How does a small helical protein grip a surface where charged side chains lie among hydrophobic ones, spread over helices, strands and loops? It has to cover the greasy groups, compensate the polar groups it takes out of water, and fit the shape of both. Here the surface belongs to a glyoxalase/bleomycin resistance/extradiol dioxygenase family protein from Planctomycetia, and the binder is an 87-residue minibinder.

The target sequence is: MTDVSLSLLVLKTHQIDAMCQFYESVGIDLVAEQHGSGPLHFAGRIGSAVIEIYPLVEGDEADKTIRLGFVVGDLGPVIESLVRRDLSPQKEPKKTEWGLRIVVKDPDGRSVELYQRGE

The starting binder is: SVEEDVLRLARKAVSLLQKMEKKGKGPKKWKEYVKELLELARAGQRAVDALREARGGGRDTAAPLAELARIRQAFEQLIAKVQAALQ

The structures are computed, and each mutation's effect is inferred from a prediction of the interface, so nothing here is measured. Each candidate is made from the best design so far and compared with it.

Is R52->H good or bad for predicted binding? Bad. R52, on the binder's second helix, forms a salt bridge with D29 in a target loop. Histidine is shorter and mostly uncharged, so it probably cannot keep that pairing, though the candidate's placement is too uncertain to confirm this. R52 stays.

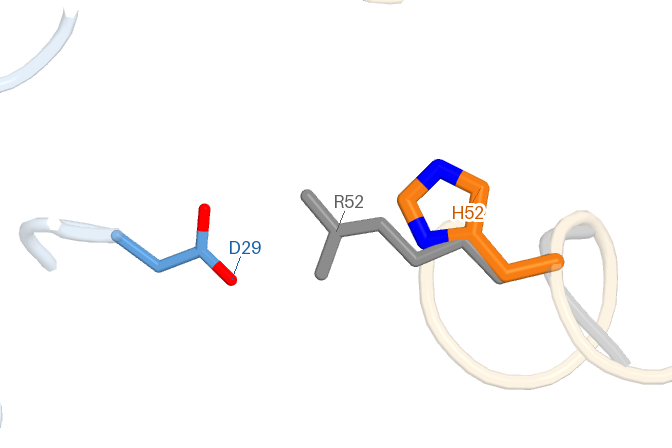
R52->H near target D29, overlaid on the earlier design's pose, with the old side chain gray, the new one orange and target residues blue. In every panel, a dashed line is a polar contact in that particular model; the description keeps to bonds found in a majority of the models.

Would L17->Y be expected to raise or lower binding? Lower it, most likely, and by a lot. L17, on the binder's first helix, rests against target L40. A tyrosine ring may be too bulky for this leucine-to-leucine contact, but no reliable model of the new complex is available to check. The mutation is dropped.

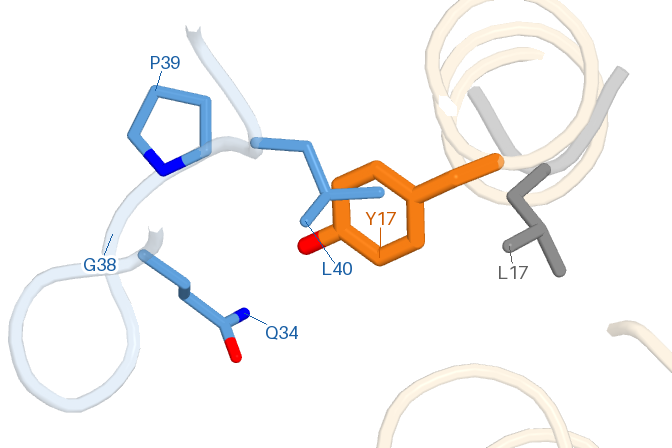
L17->Y overlaid on the earlier design's pose, with target Q34, G38, P39 and L40.

Is Q45->K an upgrade? Yes, a large predicted upgrade. On the binder's second helix, lysine lies against target V31 just as glutamine does, and binder L37 gains contact with target A32. A positive charge may suit the neighbourhood of target D29, but no salt bridge to it appears in this candidate, and the contacts do not fully explain so large a gain. This becomes the best design so far.

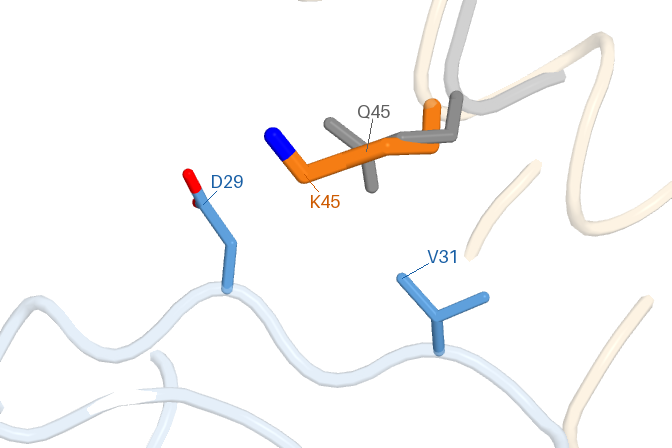
Q45->K with target D29 and V31.

Is complex formation favoured or disfavoured by V48->R? Favoured, in the prediction. Valine at this second-helix position has no consistent contact with the target, whereas arginine reaches target D29 and forms a salt bridge. Binder K45 now pairs with D29 too, and binder L38 meets target Q34. These gains seem to outweigh a new approach of like charges, binder R11 and target R85. R48 is carried forward with K45.

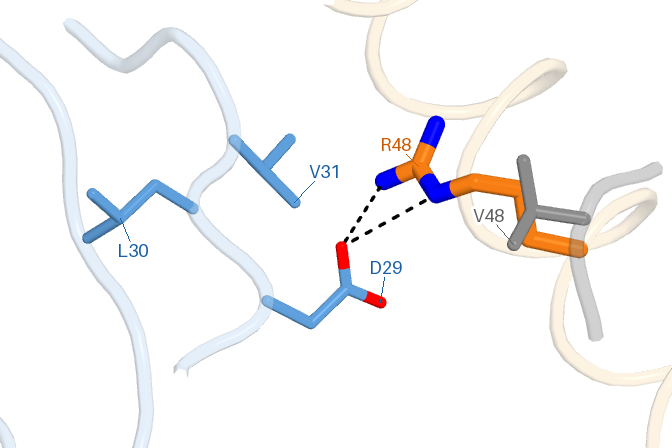
V48->R with target D29, L30 and V31.

Is L7->Y favourable or unfavourable for modelled binding? Neither; it looks neutral. L7, on the binder's first helix, only grazes target E24, D29 and L30. Tyrosine settles against E24 and D29 and hydrogen-bonds to D29, while binder L38 loses target Q34. The new contacts may only repay the cost of displacing water from those acids. L7 stays.

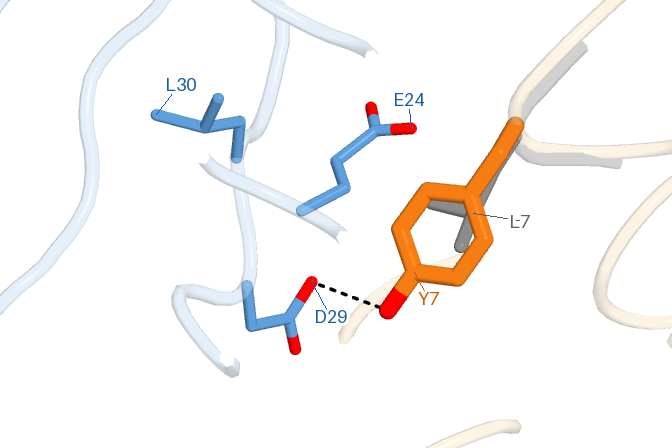
L7->Y with target E24, D29 and L30.

Does R48->Y reduce predicted binding? Yes, it reduces it. The binder's tyrosine still touches target D29, but a neutral ring cannot form arginine's salt bridge. This suggests that position 48 earns its value through charge, and that reaching the aspartate is not enough. R48 is kept.

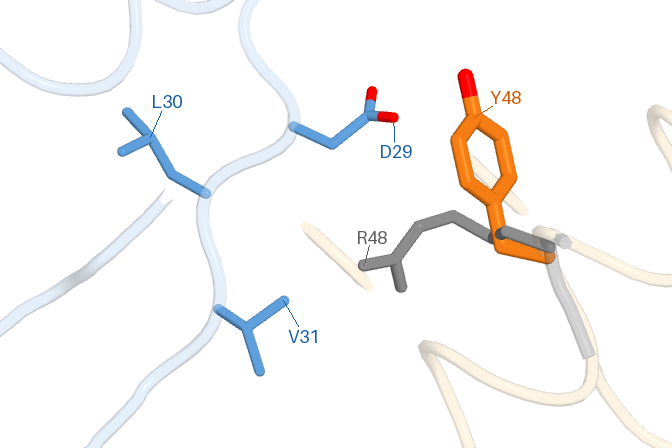
R48->Y with target D29, L30 and V31.

Good or bad for binding: L38->F? Very bad, by the prediction. L38, on the binder's second helix, lies against target E33 and Q34, where a strand gives way to a loop. A rigid aromatic ring may not fit there, although the candidate cannot be placed with enough certainty to show a clash. L38 remains.

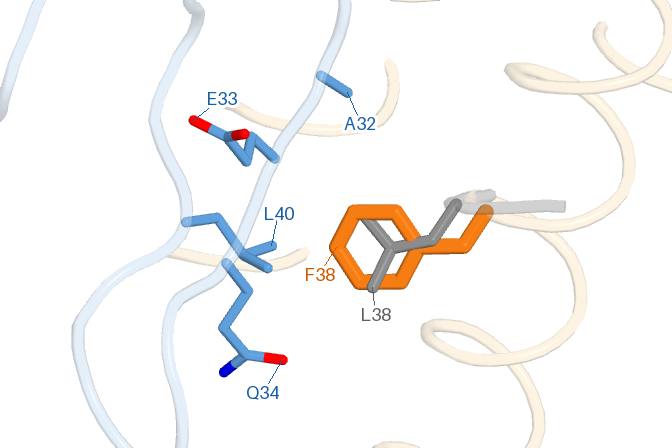
L38->F with target A32, E33, Q34 and L40.

Relative to the best design so far, is R11->D expected to raise or lower binding? Lower it sharply. R11, on the binder's first helix, lies along target D17, C20, Q21 and F42 and forms salt bridges with D17 and E24, despite the nearby positive charge of target R85. The candidate has no dependable pose, but aspartate would presumably turn attraction to those acids into repulsion. R11 stays.

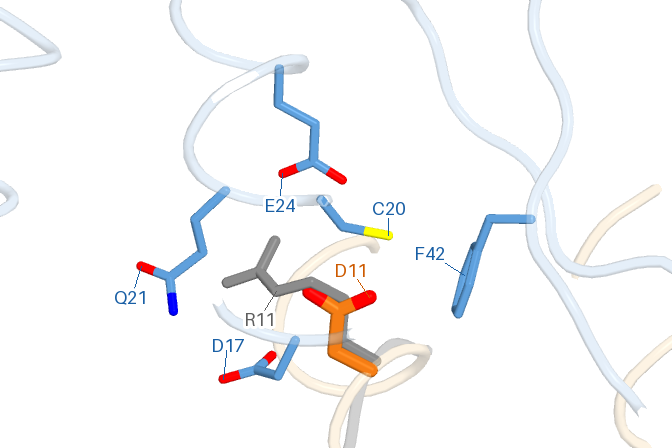
R11->D overlaid on the earlier design's pose, with target D17, C20, Q21, E24 and F42.

Is R48->D an upgrade? No, a predicted downgrade. The binder's salt bridge from position 48 gives way to a negative charge beside target D29. Binder K45 also loses its pairing with D29, and binder L38 its contact with target Q34. Together with valine and tyrosine, aspartate points to a preference for a long, positive side chain here. R48 is retained.

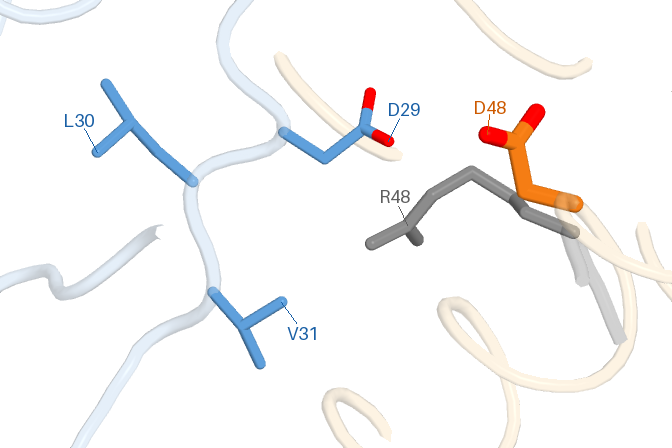
R48->D with target D29, L30 and V31.

Is complex formation favoured or disfavoured by R11->N? Strongly disfavoured, as computed. Asparagine still touches target D17, C20 and F42, but loses Q21 and the salt bridges to D17 and E24, and binder K45 lets go of target D29. Binder E4 gains salt bridges with target R84 and R85, and binder L7 meets target C20, without making up the loss. Since a neutral replacement also fares poorly, arginine's charge and reach both appear to matter. R11 is kept.

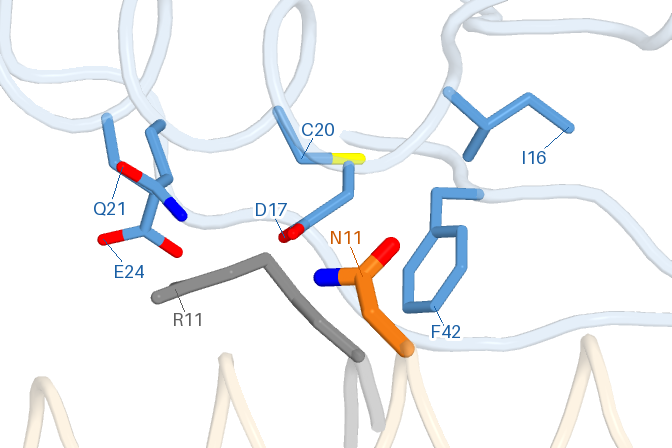
R11->N with target I16, D17, C20, Q21, E24 and F42.

Does L38->I look favourable or unfavourable for binding? Neither; it is predicted to be neutral. The binder's isoleucine keeps contact with target E33 and gives up Q34. Set beside phenylalanine, it suggests that this position accepts an aliphatic side chain of leucine's size, and that touching Q34 matters little. The design keeps L38.

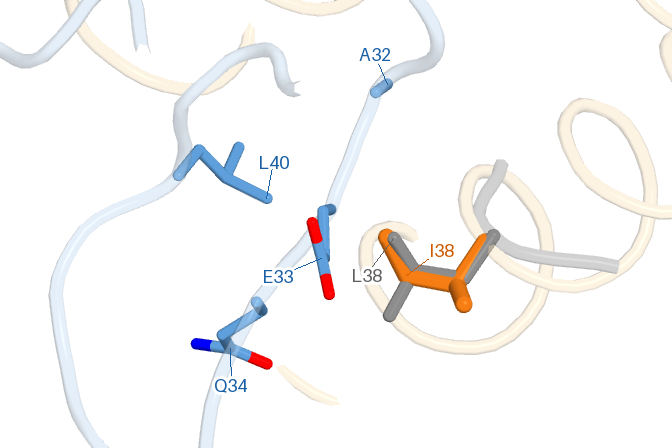
L38->I with target A32, E33, Q34 and L40.

Does E4->N reduce binding to the target? No, predicted binding holds. E4, near the start of the binder's first helix, only brushes target R84, and asparagine makes no lasting contact, so there is probably little to lose. Binder R11 is no longer close to target R85, and binder L38 loses target Q34. With no clear gain, E4 stays.

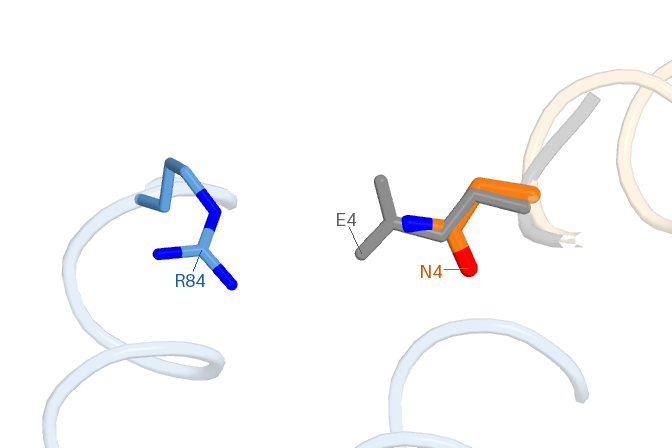
E4->N with target R84.

Is A41->F good or bad for modelled binding? Very bad. A41, on the binder's second helix, sits against target A32. Phenylalanine touches target V31 and F42 as well, but binder L37 loses target A32 and L40, and binder L38 trades target Q34 for A32. The ring seems to act as a wedge, making its own contacts at its neighbours' expense. A41 remains.

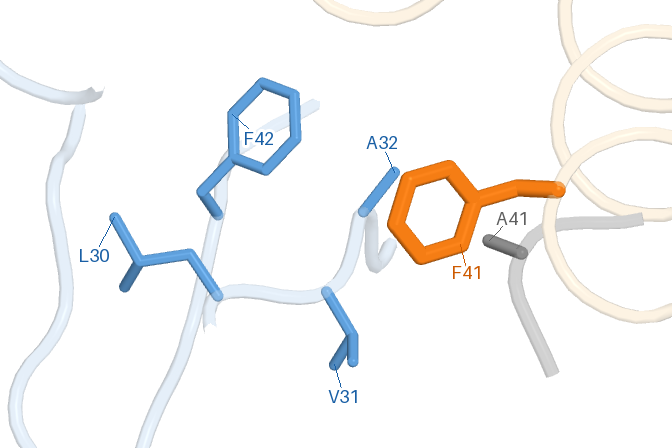
A41->F with target L30, V31, A32 and F42.

Would R42->K in the binder be expected to raise or lower binding? Neither; it would likely leave binding about the same. Neither side chain engages the target steadily from this second-helix position, and the exchange preserves the positive charge, so the interface presumably feels little difference. The mutation is not carried forward.

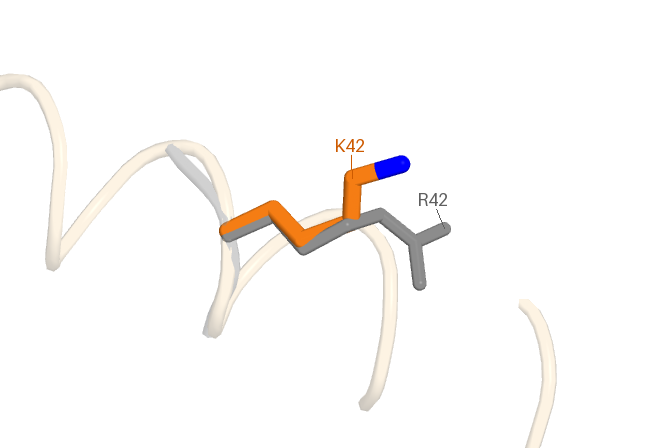
R42->K in the binder, with no target residue near enough to draw.

Is A10->L an upgrade? No, a steep predicted downgrade. A10, on the binder's first helix, scarcely reaches target F42. Leucine makes fuller contact with that ring, but binder L37 loses target A32, and binder L38 shifts from target Q34 to A32. Leucine's branched, nonpolar end may suit this spot poorly and unsettle the neighbouring helix. The mutation is dropped.

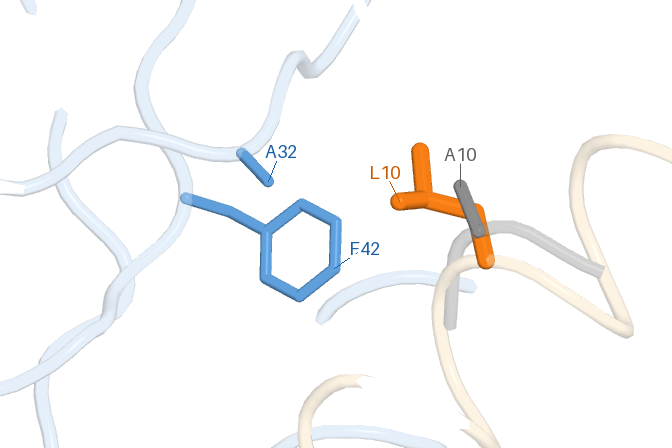
A10->L with target A32 and F42.

Is complex formation favoured or disfavoured by A10->Q? Favoured, according to the prediction. Glutamine hydrogen-bonds to the backbone of target L30 and A32 while lying against V31, A32 and F42. Binder L7 gains contact with target E24, though binder L17 loses target L40. Given the result with leucine, the benefit probably comes from a slender side chain whose amide satisfies backbone groups that a hydrocarbon cannot. This becomes the best design so far.

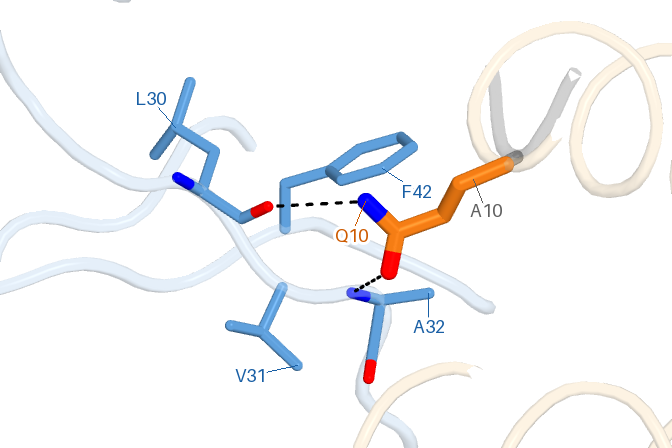
A10->Q with target L30, V31, A32 and F42.

Is V14->M favourable or unfavourable for predicted binding? Neither; it comes out about even. V14, on the binder's first helix, nestles against target L40 and F42. Methionine keeps these and adds target A32 and H41, but binder L37 loses target L40, so gain and loss may cancel. V14 stays.

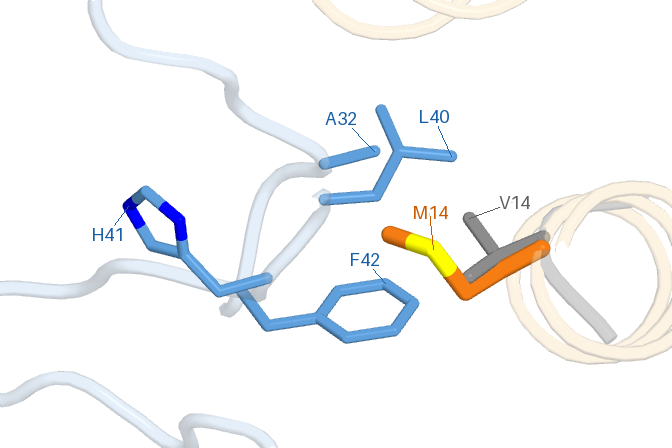
V14->M with target A32, L40, H41 and F42.

Which design ranks best overall? The one carrying A10->Q + Q45->K + V48->R, which is predicted to bind far better than the start and has a confidently modelled interface.

Its sequence is: SVEEDVLRLQRKAVSLLQKMEKKGKGPKKWKEYVKELLELARAGKRARDALREARGGGRDTAAPLAELARIRQAFEQLIAKVQAALQ

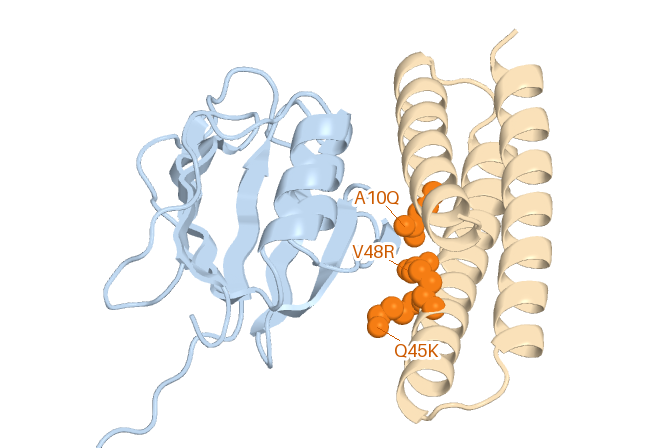
The whole final complex, with the target pale blue, the binder pale orange and the side chains that differ from the start as orange spheres.

What, then, does this target want from a binder? The predictions favour long, positive side chains facing its acids: binder R11 pairs with target D17 and E24, and binder R48 with target D29. They also favour lysine at binder position 45, against target V31, and glutamine at position 10, bonded to the backbone of target L30 and A32. Binder Q18 bonds to the backbone of target L40, though its contribution is untested.

Around these polar contacts, the predictions favour compact aliphatic side chains: binder V14, V34 and L37 around target L40, leucine or isoleucine at binder position 38 against target E33, and alanine at position 41 against target A32. They argue against aromatic rings at binder positions 17, 38 and 41, leucine at 10, histidine at 52, and acidic or neutral replacements at 11 or 48. Extra contact alone is a poor guide, as the added contacts they reward match the target's charge or backbone chemistry and leave most of the neighbouring packing in place.